Fitting a minibinder to a helical face of a bacterial HIT family protein

A surface that mixes charged side chains with exposed hydrocarbon poses an awkward problem: a binder must cover the greasy parts without stranding the charges away from water. This site on a bacterial HIT family protein offered such a mixture, with glutamates and lysines among alanines, a methionine and aromatic rings. Both the structures and the effects on binding described here were computed from a modelled interface, not measured.

Target sequence: MKSDPKECLYCQSNETLHNLMIEVAELSVSRVFIFKEQTYRGRCLVAYKDHVDDINLLGDDDRNAFMSDVVRVTRAMQKVFNPDKINYGAYADTLEHLHFHLVPKYVGGPDFGGVFRMNPQQTYLTEAEYASMAEALRKEL

Starting binder, 84 residues: MSLMQRKLKEFLEFLKSKGIEEYELDLSDADFEGKNYKVGVIEFKAEKELKKEIKKKLSELFYSFNPYEKKEGILKALIAPKDN

Folding the sequences together gives this model.
């Protein structure tokens, strides 16, 4: 099944995208976002620049560049948030445009030792807090 | 003196009153949805017994989220000043 770019929130940069996340940077082959739901403080997404439905569809050079971008974001998140771990998730059951969730976890914090929740819908920040988080990440990318 | 400078001065004096005089501070301007915010990152070493009191003071002066202990008693907080 091949998804339609015209229905893709990443490709269209539509209102749904803006309601869910904040774009903070463009890297070599990817766009980097802060997820607005912040149960896992610092949670980011890394989306591939083009509409590609699965990581297995990338050639070796593009795949390696994408994973290098993921690591670059991981290192920035470590400097800004100092998490105990980062969980990585790529599911794409309904939104197939290739993207990874990068989910920082903290000992004593939510779901440490377990599977992170995809859409907890619990914790949202103020505009000042989002601005602070975005600026801190940009300085490390 | 800007709002961030006033709030930061008060916070740093509070830290000094608790014996904390060494910190790392990075200040900047951040644009978000057409508005400009004064923001910063502050990091300092603090004794475990002071953490509740420090977190309370942070919340009085700043919009901050999840000030957390890094390794070995180091607190780090993202800060933006409260407007009042």

The binder laid four strands against the target, chiefly along the helix from Glu127 to Lys139 and the helix end around Val80. Each candidate was compared with the best design so far, called the template.

The first candidate, Phe65Leu, ranked about the same as the start. On the binder's third strand, the phenylalanine had rested against the target's Arg41 and Met133. Leucine kept Met133 and exchanged Arg41 for Glu129, apparently an even trade. The template stayed as it was.

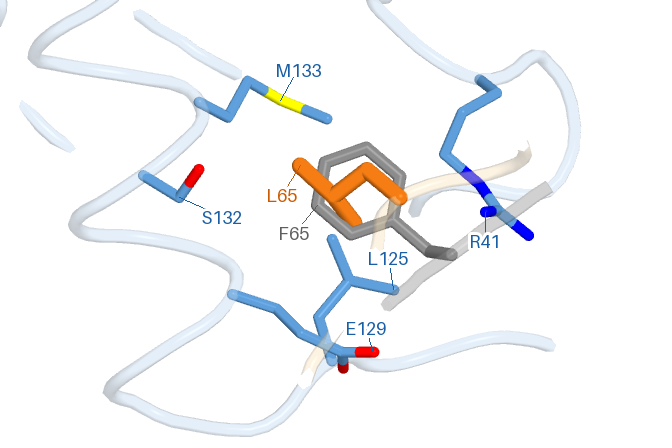
Phe65Leu near target Arg41, Glu129 and Met133, with the old side chain gray, the new one orange and target residues blue. In every panel, a dashed line is a polar contact in that particular model; the text follows the consensus of the predictions, so the two can differ.

Phe32Tyr increased predicted affinity and became the template. Both rings, on the first strand, lay against the target's Ile22, Glu127, Tyr130 and Ala131. The binder's Glu33, however, no longer sat close to the like charge of target Glu127. Relief of that repulsion may have helped, as might a hydroxyl suited to partly polar surroundings.

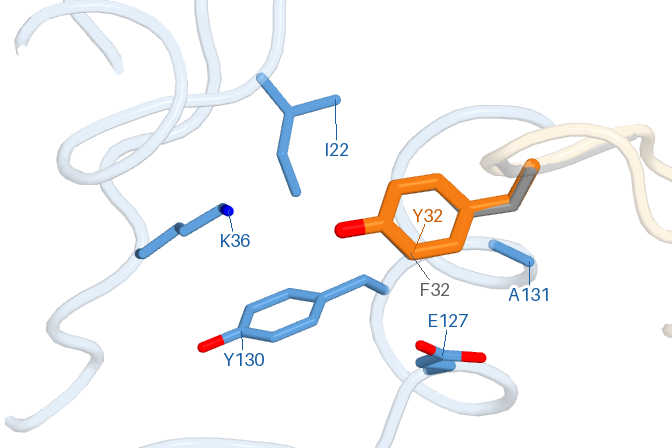
Phe32Tyr with target Ile22, Glu127, Tyr130 and Ala131.

Tyr37Lys ranked worse, and the binder could no longer be placed reliably. The second-strand tyrosine had hydrogen-bonded to target Glu127 while covering Ala128 and Ala131. Lysine offered a complementary charge, but a thin, flexible chain was probably a poor cover for those small methyl groups.

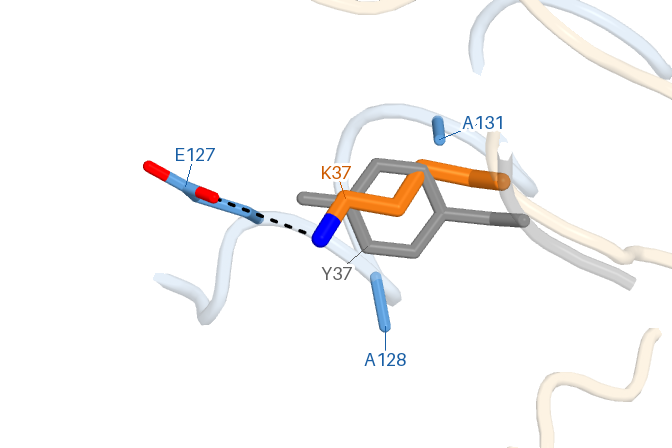
Tyr37Lys beside target Glu127, Ala128 and Ala131.

Predicted affinity also decreased with Glu33Arg. In the template, this loop glutamate hydrogen-bonded to target His18. Arginine instead formed a salt bridge with target Glu127, but it came near the positive charge of target Lys36, and the binder's Lys35 lost its own bridge to Glu127. The new pairing seems merely to have displaced an existing one while adding repulsion.

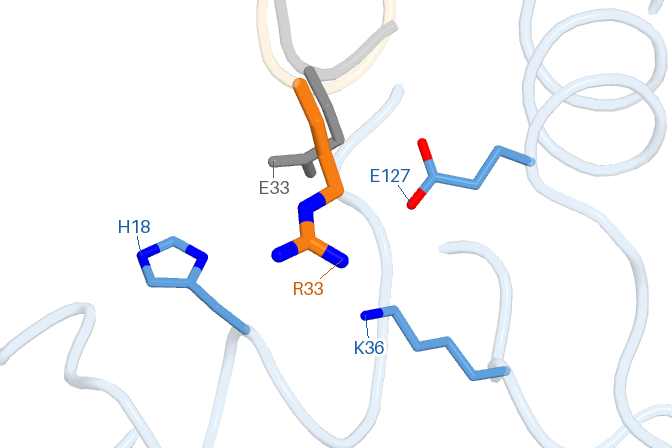
Glu33Arg among target His18, Lys36 and Glu127.

Asp26Asn/Val41Ile ranked worse. On the first strand, a salt bridge to target Lys139 became a neutral hydrogen bond, while binder position 41 only grazed target Ala136 with either side chain. The binder's Tyr63 and Ala80 also lost touch with target Thr126 and Ala128, respectively. Losing the charge pair was a plausible cost, though neither change was tested alone.

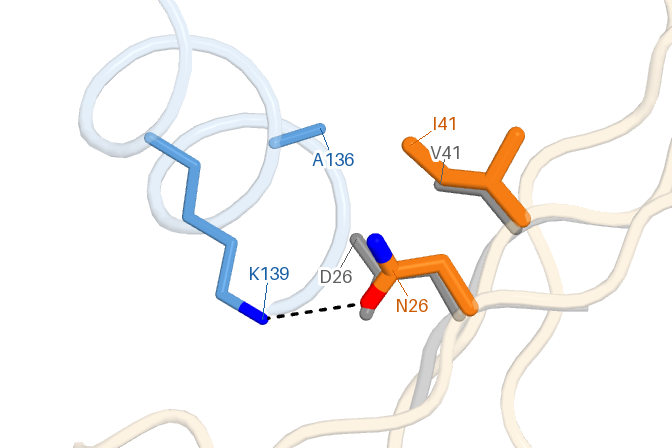
Asp26Asn/Val41Ile with target Ala136 and Lys139.

Lys35Leu brought a large decrease in predicted affinity and left no dependable binding arrangement. The lysine, on the second strand, had formed a salt bridge with target Glu127, which leucine cannot do. Since Glu33Arg had also broken this bridge, the pairing looked important.

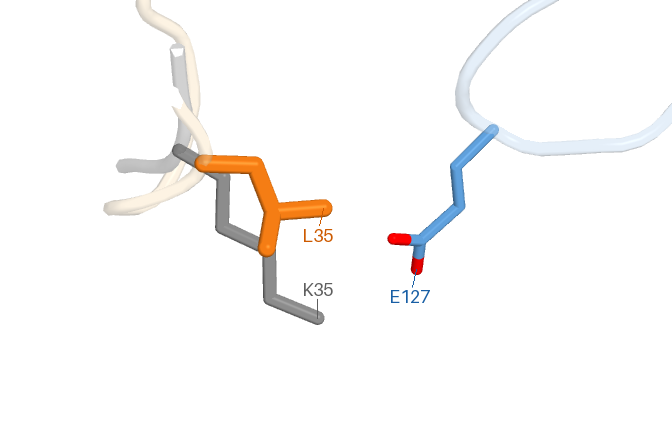
Lys35Leu near target Glu127, with the variant laid onto the earlier design's pose.

Tyr37Leu/Tyr63His ranked far worse, with the binder's position uncertain. The tyrosines had jointly covered the start of the target helix, Tyr37 over Glu127, Ala128 and Ala131, and third-strand Tyr63 over Thr126, Ala128 and Glu129. Shrinking both probably removed too much contact surface, but their shares could not be separated.

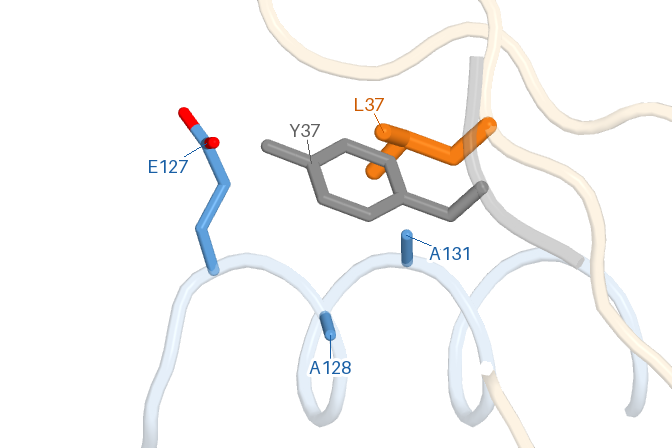
Tyr37Leu beside target Glu127, Ala128 and Ala131.

With Asp26Glu/Ala30Ile, predicted affinity decreased sharply and no convincing complex emerged. Asp26 had paired with target Lys139, and Ala30, further along the first strand, had nestled against target Ala131 and Glu135. Isoleucine may have been too bulky for that gap, or the longer glutamate may have misplaced its charge.

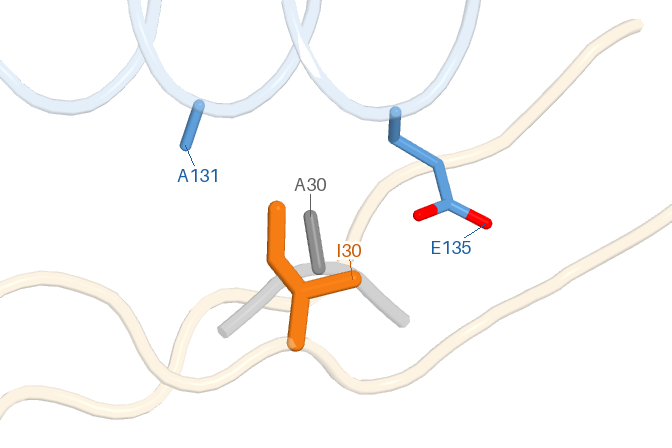
Ala30Ile against target Ala131 and Glu135.

Leu27Gln also ranked far worse and gave no trustworthy placement. The leucine had only brushed target Lys139, so its contacts did not explain the loss. Side chains alternate faces along a strand, and this one may have supported the binder's own core.

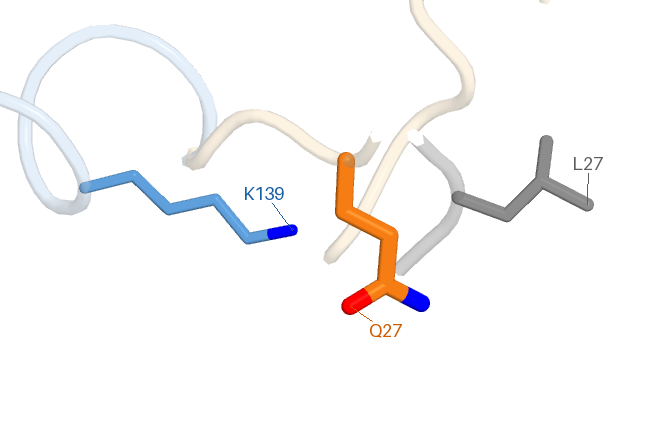
Leu27Gln near target Lys139, with the variant laid onto the earlier design's pose.

Glu47Asp/Glu69Asn ranked better, and both changes were carried forward. Neither glutamate had made lasting contact with the target, nor did the new loop aspartate. Asn69, on the third strand, settled against target Asn82, while the binder's Tyr63 slipped off target Ala128. A neutral amide may have suited that polar edge, although the gain belonged to the pair.

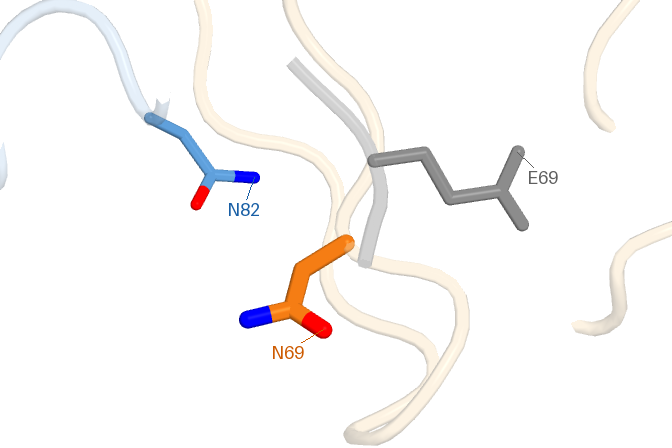
Glu69Asn beside target Asn82, with the old binder laid onto the new pose.

Predicted affinity increased again with Tyr37Phe/Lys70Glu/Ala80Ser, which became the template. Phe37 gave up the hydrogen bond to target Glu127 but still covered that residue, Ala128 and Ala131. Binder position 70, in a loop, stayed clear of the target. On the fourth strand, Ser80 made only glancing contact with target Ala128, which the binder's Tyr63 reached once more. No single change could be credited, but the ring at position 37 appeared to matter more than its hydroxyl.

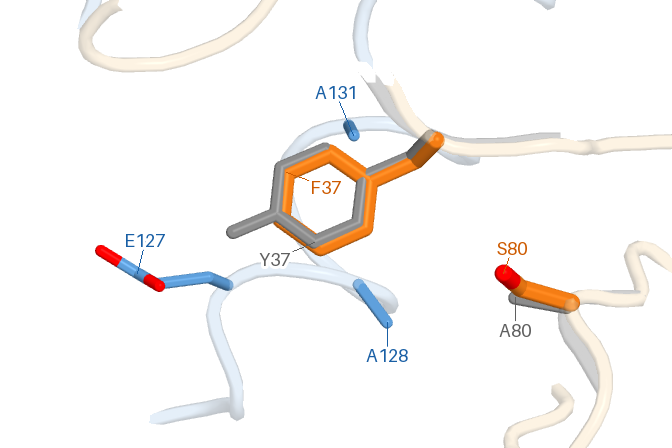
Tyr37Phe and Ala80Ser with target Glu127, Ala128 and Ala131.

Pro67Ile/Leu78Phe ranked better and was adopted in turn. On the fourth strand, Phe78 kept leucine's contacts with target Val80 and Ala136 and added Phe81. On the third, Ile67 stayed against target Phe81 and exchanged Asn82 for Tyr106. The binder's Phe65 shifted from target Phe81 and Tyr106 toward Leu125 and Glu129, its Ser64 backbone gained a hydrogen bond to Glu129, and its Asn69 drew back from Asn82. Together, the larger side chains probably filled this hydrophobic patch more fully, and removing proline may have let the strand adjust.

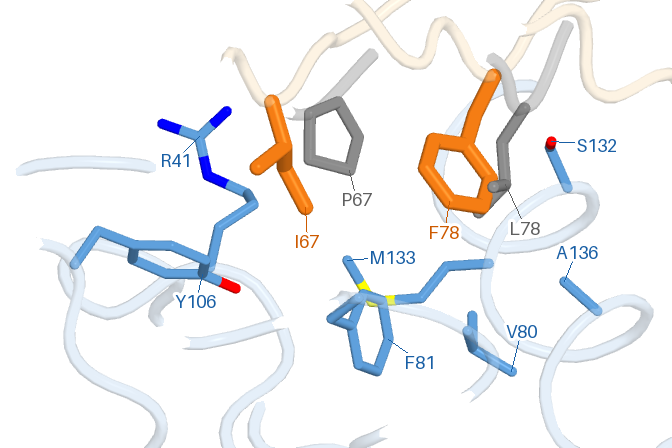
Leu78Phe and Pro67Ile with target Val80, Phe81, Tyr106 and Ala136.

Asn69Gln left predicted affinity essentially unchanged, so the template stood. Asparagine had skimmed target Asn82 and Asp84, and glutamine did the same while also brushing Pro83. The binder's Glu43 gained a hydrogen bond to Asn82, but such exposed contacts, competing with water, may have been worth little.

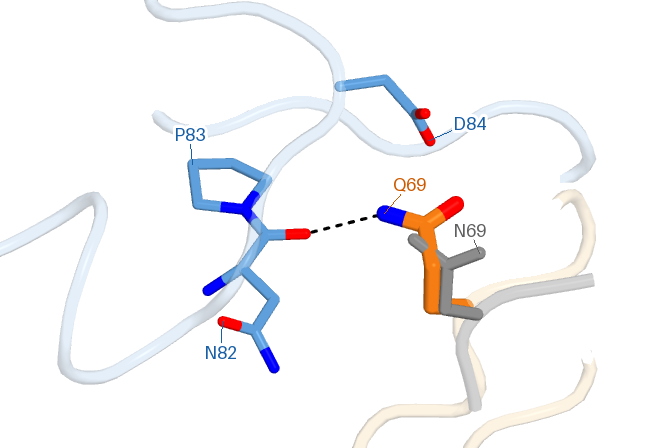
Asn69Gln near target Asn82, Pro83 and Asp84.

Tyr32His/Lys76Arg/Phe78Ala ranked far worse, and the model found no reliable fit. Tyr32 had covered the patch around target Ile22 and Tyr130, fourth-strand Lys76 had hydrogen-bonded to the backbone of target Lys79 and Val80, and Phe78 had lain against Val80, Phe81 and Ala136. Alanine likely left a hollow, though the smaller, more polar histidine or the differently shaped arginine could also have contributed.

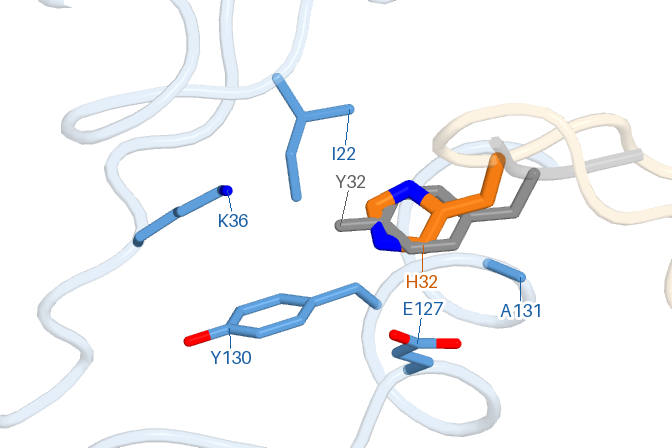
Tyr32His with target Ile22, Glu127, Tyr130 and Ala131.

Phe65Met decreased predicted affinity. Methionine kept the contacts with target Arg41, Leu125 and Met133, but traded Glu129 for Phe81. Its flexibility may have been a cost. Because leucine had been tolerated on the starting design, the result did not show that a ring was essential.

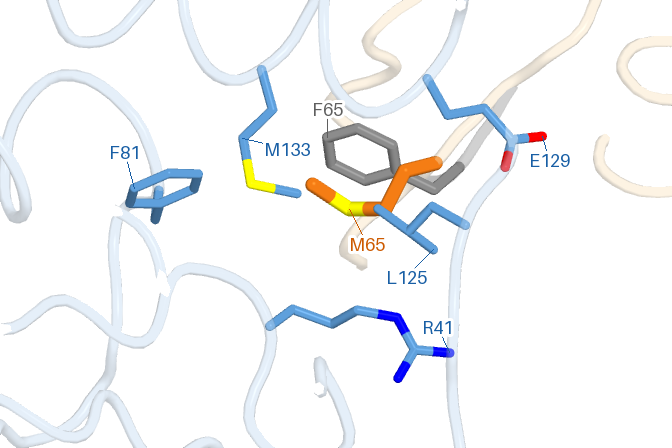
Phe65Met among target Arg41, Phe81, Leu125, Glu129 and Met133.

Asp29Glu/Gly40Asp/Phe65Leu ranked far worse, with no credible docked structure. First-strand Asp29 had scarcely reached target Glu135, second-strand Gly40 had made no persistent contact, and Phe65 had lain against target Arg41, Leu125, Glu129 and Met133. Aspartate in place of glycine may have disturbed the binder's fold, but leucine might also have fitted less well now that its neighbors had changed.

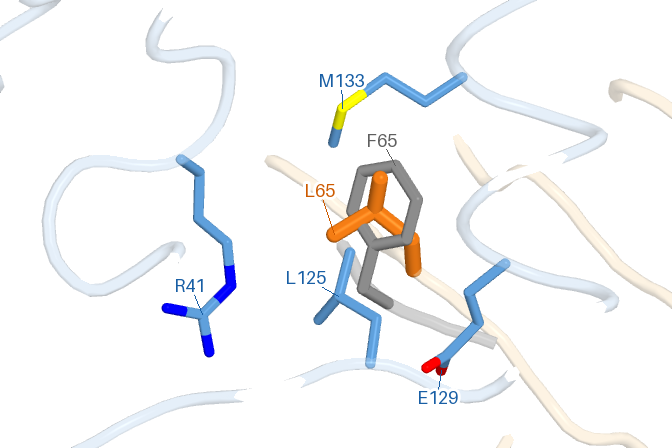
Phe65Leu with target Arg41, Leu125, Glu129 and Met133.

The best design overall was therefore the template established by Pro67Ile/Leu78Phe. It carried Phe32Tyr/Tyr37Phe/Glu47Asp/Pro67Ile/Glu69Asn/Lys70Glu/Leu78Phe/Ala80Ser, ranked far better than the start and had a confidently predicted interface.

Final sequence: MSLMQRKLKEFLEFLKSKGIEEYELDLSDADYEGKNFKVGVIEFKADKELKKEIKKKLSELFYSFNIYNEKEGILKAFISPKDN

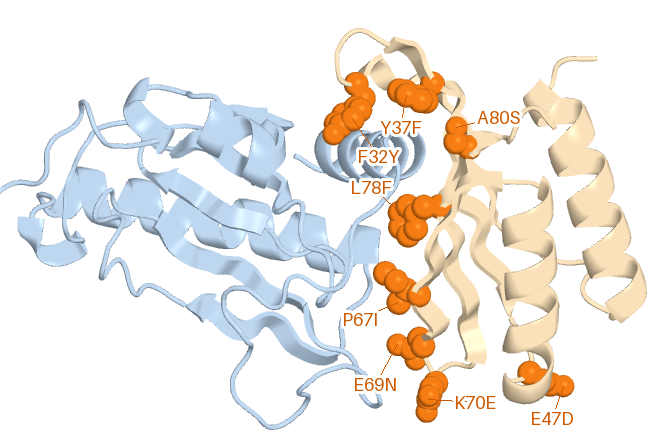
The whole final complex, with the target pale blue, the binder pale orange and side chains that differ from the start as orange spheres.

For this target, the predictions favored broad side chains over the start of the long helix: tyrosine at binder position 32 beside target Ile22 and Tyr130, an aromatic ring at 37 over Ala128 and Ala131, and Tyr63 alongside. Small Ala30 and Val39 lay along the helix's middle. The patch around target Val80, Phe81 and Met133 was best served by the binder's hydrophobic Phe65, Ile67 and Phe78. Polar anchors framed this packing, with binder Lys35 paired to target Glu127, Asp26 and Ser28 to Lys139, and Lys76 to the backbone of Lys79 and Val80.

The predictions argued against removing or competing with those salt bridges, replacing the ring at binder position 37 with lysine, using methionine at 65, or making Leu27 polar. On the weaker evidence of combined changes, they also discouraged bulk at binder position 30, a charge at 40 and smaller side chains in place of the interface rings.